# Fitting a minibinder to a nucleotidyl transferase domain

How do you hold on to a surface where charged groups sit right beside rings and hydrocarbon? Covering nonpolar atoms can pay well, but taking water away from a charge is costly unless a partner replaces it. That was the problem posed by this site on a bacterial polymerase nucleotidyl transferase domain-containing protein. Every structure here was modeled, and every binding outcome was predicted from those models rather than measured.

The target sequence was: MPTPNSPAIDQTLLTNIVQRLRSAGAPLKVVLFGSQARGDTHIESDLDLLVVEESELPRHQRSPRYYKALAGIFPSKDITVWTPAEIQAWSAVPNAFVTTALREGKILYEKPA

The starting minibinder, 77 residues long, was: SNYDNTEDLFLYAEIDKSGNPDEVLRALKAKAVAELKRKLGISEGDPYREEAHLKIDPGPSPDTEIVSALVIITKLN

Predicted complex (target, then binder):
Amino acid sequence: MPTPNSPAIDQTLLTNIVQRLRSAGAPLKVVLFGSQARGDTHIESDLDLLVVEESELPRHQRSPRYYKALAGIFPSKDITVWTPAEIQAWSAVPNAFVTTALREGKILYEKPA
Amino acid sequence: SNYDNTEDLFLYAEIDKSGNPDEVLRALKAKAVAELKRKLGISEGDPYREEAHLKIDPGPSPDTEIVSALVIITKLN
Repeated sequence: MPTPNSPAIDQTLLTNIVQRLRSAGAPLKVVLFGSQARGDTHIESDLDLLVVEESELPRHQRSPRYYKALAGIFPSKDITVWTPAEIQAWSAVPNAFVTTALREGKILYEKPA
Repeated sequence: SNYDNTEDLFLYAEIDKSGNPDEVLRALKAKAVAELKRKLGISEGDPYREEAHLKIDPGPSPDTEIVSALVIITKLN
């Protein structure tokens, strides 16, 4: 249950989240977006995460390991996993979900080149 | 391990876009919960923690969607 009047997620929690995701898979980038990234948090606010990774799996099969890695943390989570190729395919569509998440989101982790 | 009593189940289905995704999602979640309780030996009244994640994604054809439910249950005590 989210705490009333909390404007943003604790930075210590965000670091823990990144560490858990990196242990569960091989993210190239982790982006926090939505209400938590804007600081516009309410009782029903989700933890909205975009994970970018290379994957041969269909999109719906990429996220379960990440949800399991964050089990018990934050009651409401929305984790979406996209490949770099999918990101690039949608990069010219300004109102697409992924384009909006990358434009408005906060990068929590990016793998060094 | 502190999580030896934790199990998960991921169920999904392809449905026609004209279908009712919420009804199917509820059914998938209920099926996963029942199976995990059986696997963990959870009887009526036993304490447990449940976490469920329900999603709708585009299907392999333009007329379908993939609905999925990931359920994670931890048997308490």

The binder presented three strands. On the first, D8 paired with target K68, while F10 and Y12 lay near target H60. On the second, E51, H53 and K55 met the target's strand around K77 and D78, and D57 touched target H60. On the third, I66, L70 and I72 followed the target's helical surface from H60 to A71.

Each step applied substitutions to the best binder so far, which we will call the baseline.

## Y12W/H53Y/D57F

The Y12W/H53Y/D57F variant's predicted affinity sank far below the baseline. Binder Y12 and D57 had rested against target H60, and binder H53 against target Y67 and K77. All three side chains grew, but the model could not place the variant reliably, so there were no new contacts to explain the loss.

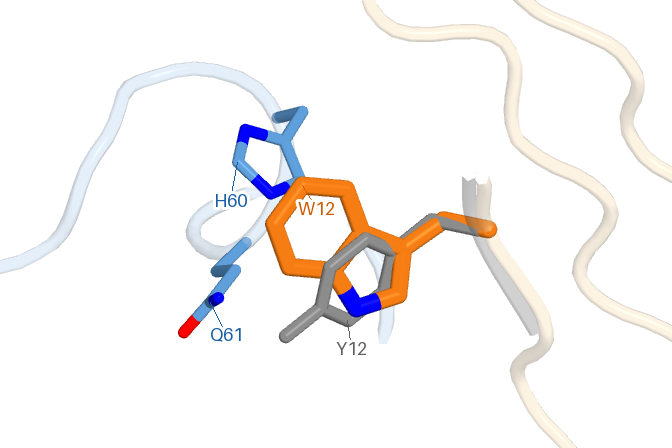
Y12W overlaid on the earlier pose, with the old side chain in gray, the new one in orange, and target H60 and Q61 in blue. In every panel, a dashed line is a polar contact in that particular model; the text goes by what most predictions agree on, which may be fewer bonds.

## F10L/H53Y/D57F

The model said F10L/H53Y/D57F greatly weakened the interface. Binder F10 had covered target H60, Q61 and P64, and where the leucine went was uncertain. Both steps so far shared H53Y/D57F, suggesting that this pair suited the starting sequence poorly, though neither substitution was tested alone.

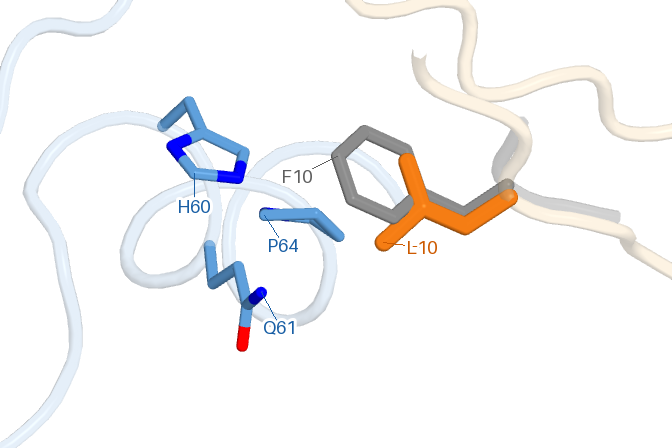
F10L overlaid on the earlier pose, beside target H60, Q61 and P64.

## S1D/N5D/L70F

Following S1D/N5D/L70F, the target was expected to be bound about as well as by the baseline. Binder loop positions 1 and 5 made no lasting contact before or after. On the third strand, F70 kept leucine's contacts with target P64 and Y67 and reached K68, which binder I72 stopped touching. That may have been an even trade, and the baseline stayed.

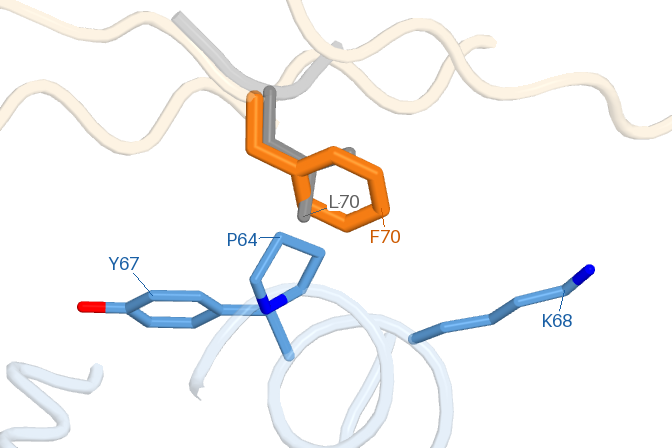
L70F with target P64, Y67 and K68.

## E51S/I66N/L70Y

Following E51S/I66N/L70Y, the modeled complex was far less stable. Binder E51 had formed a salt bridge to target K77 and a hydrogen bond to the target's G72 backbone. Serine, short and neutral, could hardly do both jobs. But no dependable arrangement emerged, and the more polar side chains at binder positions 66 and 70 may also have mattered.

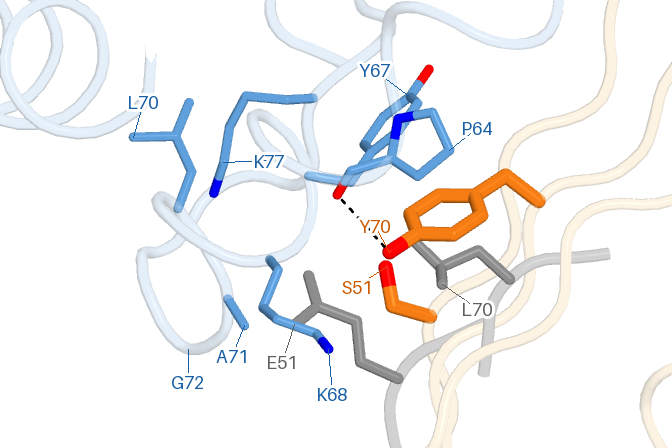
L70Y and E51S with target P64, Y67, K68, G72 and K77.

## I66T/A69V/I72L

Introducing I66T/A69V/I72L gave a decline in predicted binding. All three sat on the binder's third strand, where I66 had touched target H60, I72 had met target K68 and A71, and A69 had no regular partner. Isoleucine's shape may have mattered, but the variant's placement was too uncertain to tell.

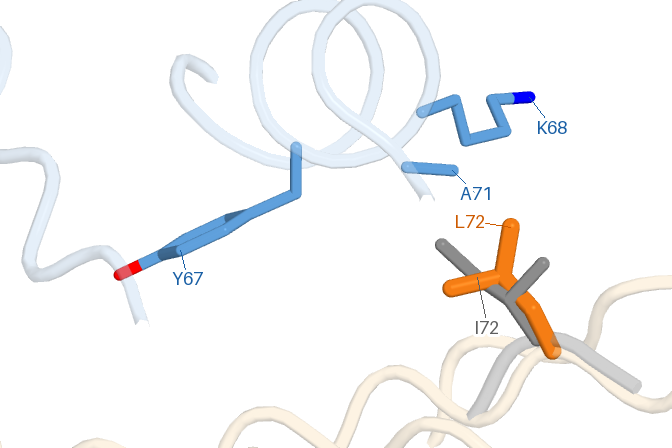
I72L beside target Y67, K68 and A71.

## F10N/R49D/K55F

The F10N/R49D/K55F variant's computed affinity fell below the baseline, with no clear binding geometry. Binder K55 had paired with target D78 and hydrogen-bonded to target Y67 and the I79 backbone, bonds a phenylalanine side chain cannot make. The binder also lost its F10 ring and reversed the charge at R49, which had grazed target G72, so the cause remained open.

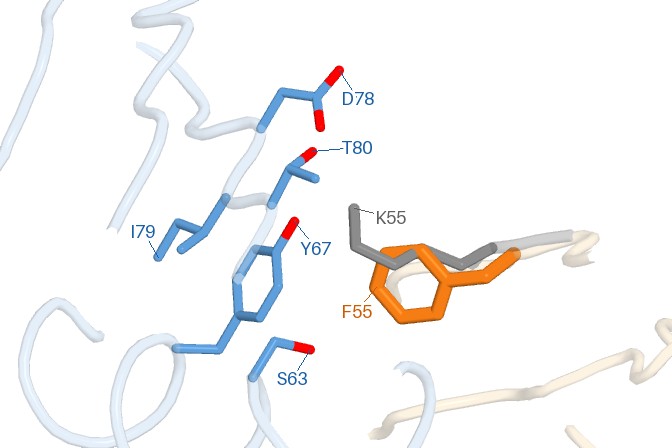
K55F among target Y67, D78, I79 and T80.

## F10L/H53Y/L70F

According to the model, F10L/H53Y/L70F greatly strengthened the interface. Binder L10 released target H60 but kept Q61 and P64. Binder Y53 still lay against target Y67 and K77 and added a hydrogen bond to K77, while binder F70 spanned target P64, Y67 and K68. Nearby, binder E51 gained contact with target A71, and binder I72 with target Y67.

Notice that each substitution had appeared before without a gain. They probably worked together, perhaps because a smaller residue at 10 made room for a ring at 70. All three were carried forward in the new baseline.

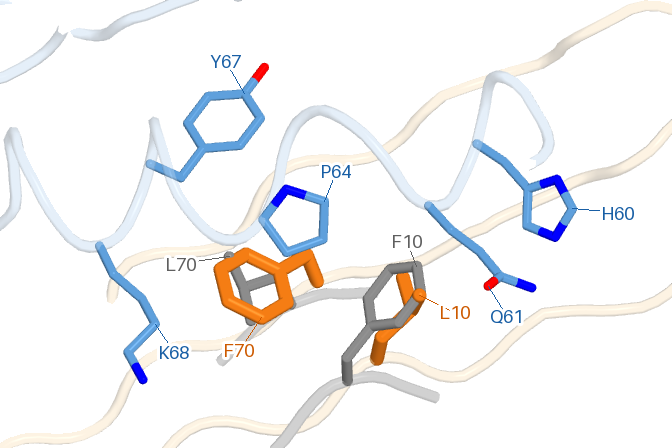
F10L and L70F with target H60, Q61, P64, Y67 and K68.

## Y12W/Y48I/Y53H

After Y12W/Y48I/Y53H, the target was predicted to be held about as well as by the baseline. Binder W12 stayed against target H60, and position 48 stayed out of contact. Binder H53 kept target Y67 and hydrogen-bonded to the K77 backbone, so tyrosine seemed dispensable here. Binder R49 settled against target G72 as binder E51 left target A71. The baseline was retained.

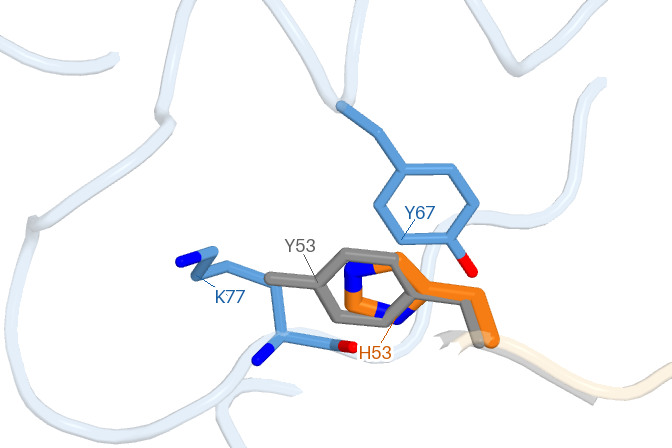
Y53H beside target Y67 and K77.

## Y12F/K55E/F70Y

With Y12F/K55E/F70Y, the modeled complex was about equally stable. Reversing the charge at binder position 55 gave up target Y67, D78, I79 and T80 for a hydrogen bond to target S63. Binder Y70 lost target K68 but bonded to the P64 backbone, and binder F12 kept target H60. The new bonds may have offset the losses, and nothing was carried forward.

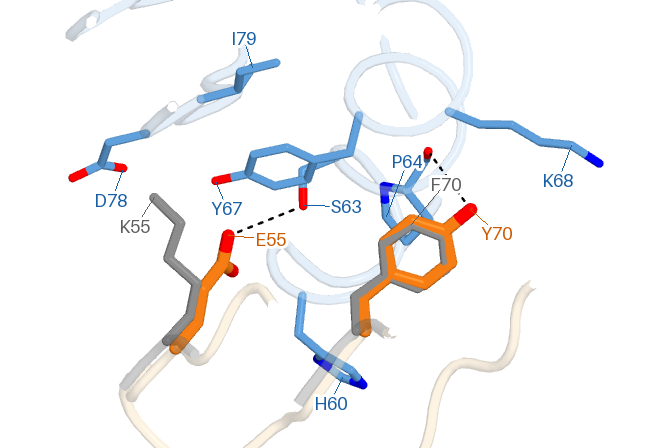
K55E and F70Y with target S63, P64, Y67, K68, D78 and I79.

## T6E/Y12W/D57F

Introducing T6E/Y12W/D57F brought an improvement in predicted binding. Binder D57 had only brushed target R59 and H60, whereas F57 packed against both. Binder W12 also lay on target H60, and binder E6 just reached target A71. Arginine and histidine have flat faces that suit aromatic rings, so F57 was a plausible contributor, though it was not isolated. This variant became the baseline.

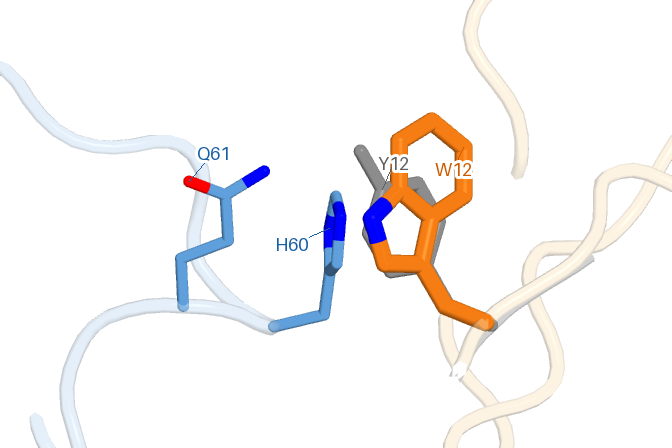
Y12W next to target H60 and Q61.

## R49K/F57L/F70R

The R49K/F57L/F70R variant's expected affinity dropped far below the baseline, and its position on the target was unresolved. Binder R49, which had touched target G72, changed conservatively, but the rings at 57 and 70 both disappeared. Arginine at 70 would also have brought positive charge toward target K68, a likely penalty.

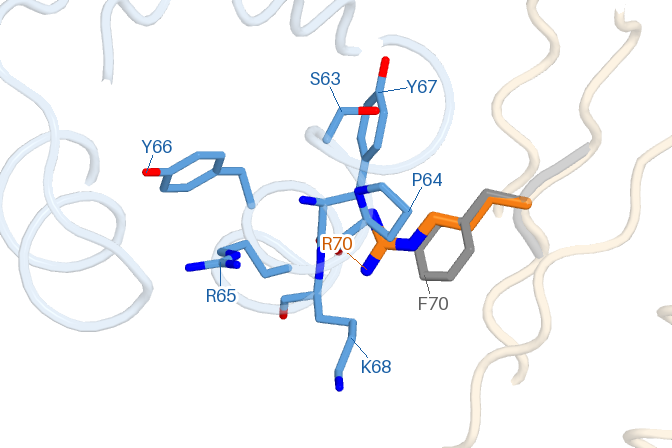
F70R overlaid on the earlier pose, near target P64, R65, Y67 and K68.

## R49W/F57N/I66H

The model said R49W/F57N/I66H sharply weakened the interface. Binder W49 lost hold of target G72, binder N57 scarcely reached target R59 and H60, and binder Y53 no longer packed against target K77. Binder H66 did gain a hydrogen bond to target H60, but that apparently could not repay the lost packing.

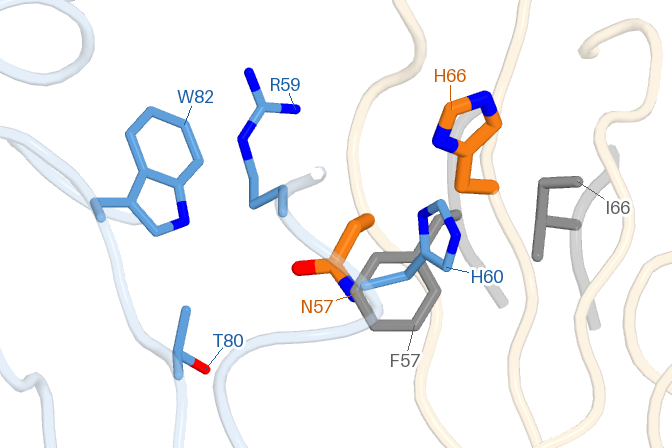
F57N and I66H with target R59, H60, T80 and W82.

## F57L/I66Q/I72D

Following F57L/I66Q/I72D, the target was expected to be bound far worse than by the baseline. Binder I72 had nestled against target Y67, K68 and A71, where aspartate might have been costly to bury. Around target H60, the binder also lost a ring and gained a polar amide. With no trustworthy structure, these explanations remained conjecture.

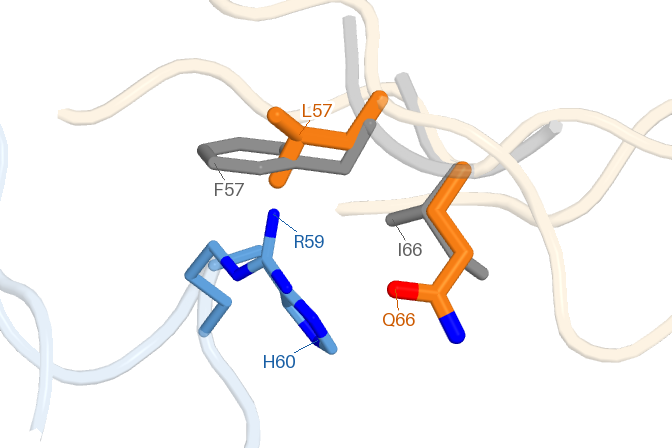
F57L and I66Q overlaid on the earlier pose, beside target R59 and H60.

## D8N/E51P/K55M

After D8N/E51P/K55M, the complex was computed to be far less stable, and it had no settled arrangement. Binder D8, E51 and K55 had formed salt bridges with target K68, K77 and D78, respectively. Removing those binder charges probably hurt, although proline, which lacks a backbone amide hydrogen, may also have disrupted the second strand.

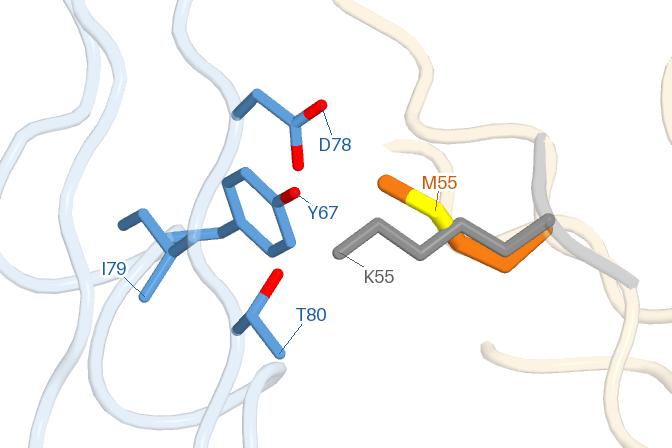
K55M overlaid on the earlier pose, among target Y67, D78, I79 and T80.

## R49T/F57E/F70V

Introducing R49T/F57E/F70V produced a steep decline in predicted binding. Binder T49 lost target G72, binder E57 kept target H60 but lost R59, and binder V70 fell short of target K68. You might have expected glutamate to pair with the target's arginine, yet no salt bridge appeared. Reduced coverage seemed the likeliest explanation.

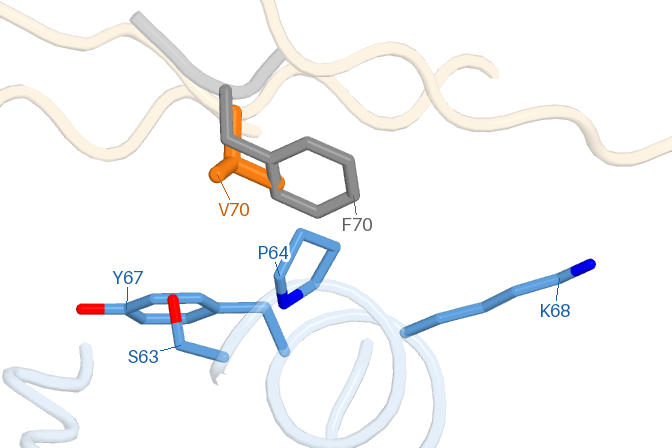
F70V with target S63, P64, Y67 and K68.

## E6L/F70S/I72K

The E6L/F70S/I72K variant's predicted affinity sank far below the baseline. Binder E6 had been peripheral, but F70 and I72 together had covered target P64, Y67, K68 and A71. A small hydroxyl and a positive charge probably dismantled that nonpolar patch, though the model offered no firm placement to confirm it.

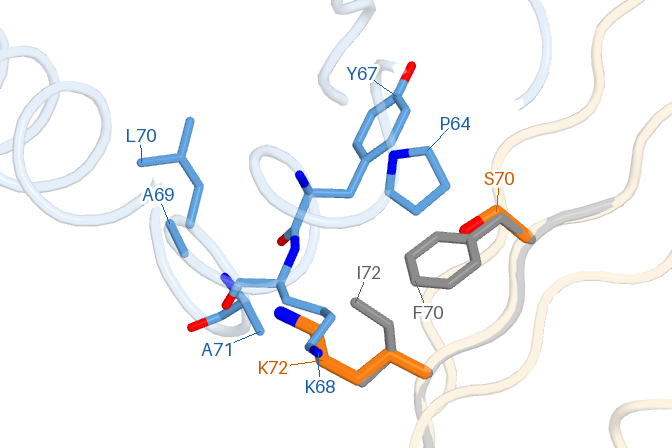
F70S and I72K overlaid on the earlier pose, near target P64, Y67, K68 and A71.

## E51V/S68L/F70W

In the model, E51V/S68L/F70W severely weakened the interface. Valine could not reproduce binder E51's bonds to target G72 and K77. The binder also gained bulk at S68, which had skimmed target H60, and at F70. Crowding was possible, but the geometry was too doubtful to separate it from the lost bonds.

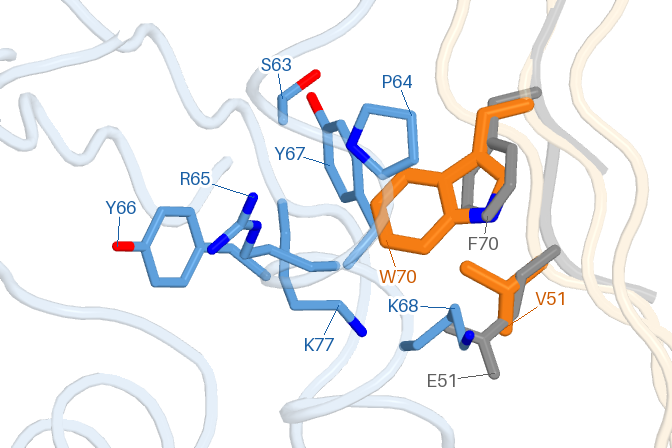
F70W and E51V overlaid on the earlier pose, with target P64, Y67, K68 and K77.

## E6R/L10P/F70H

Following E6R/L10P/F70H, the target was predicted to be bound far more weakly than by the baseline. Binder L10 had rested on target Q61 and P64, and proline there may have distorted the first strand. The binder's ring at 70 also became smaller and more polar, and position 6 reversed charge. No reliable complex emerged to distinguish these effects.

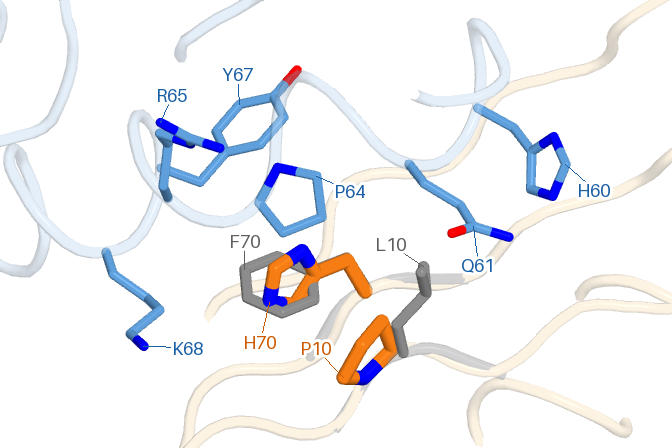
L10P and F70H overlaid on the earlier pose, beside target Q61, P64, Y67 and K68.

## T6E/F10L/Y12W/H53Y/D57F/L70F

The best design overall combined F10L/H53Y/L70F with T6E/Y12W/D57F. It had a confidently modeled interface and was predicted to bind far better than the start.

Its sequence was: SNYDNEEDLLLWAEIDKSGNPDEVLRALKAKAVAELKRKLGISEGDPYREEAYLKIFPGPSPDTEIVSAFVIITKLN

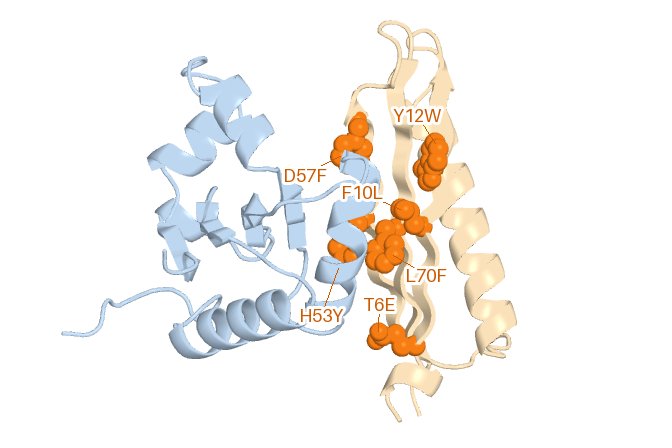
The whole final complex, with the target in pale blue, the binder in pale orange, and side chains that differ from the start as orange spheres.

So what did this target want? The predictions favored a nonpolar center, with binder L10, F70 and I72 covering target Q61, P64, Y67, K68 and A71. Phenylalanine at 70 belonged to the largest gain, and tyrosine was tolerated in one combination. Beside that center, they favored binder W12, F57 and I66 around target H60, with F57 also covering target R59. Other aromatic residues could serve at binder position 12.

Around this packing, the favored design matched charges, pairing binder D8 with target K68, binder E51 with target K77, and binder K55 with target D78, although that last pairing proved replaceable in one variant. Binder position 53 suited a ring that could also hydrogen-bond, either tyrosine or histidine.

The predictions disfavored combinations that removed the ring at binder position 57, put small or charged residues at 70, placed a charge at 72, gave up E51, or introduced proline into a strand. Because substitutions always came in groups, these preferences were inferences, and they depended on context. D57F accompanied large predicted losses on the starting sequence, yet joined a gain once L10, Y53 and F70 were all present. What the predictions favored was a set of neighboring side chains that fitted the target together.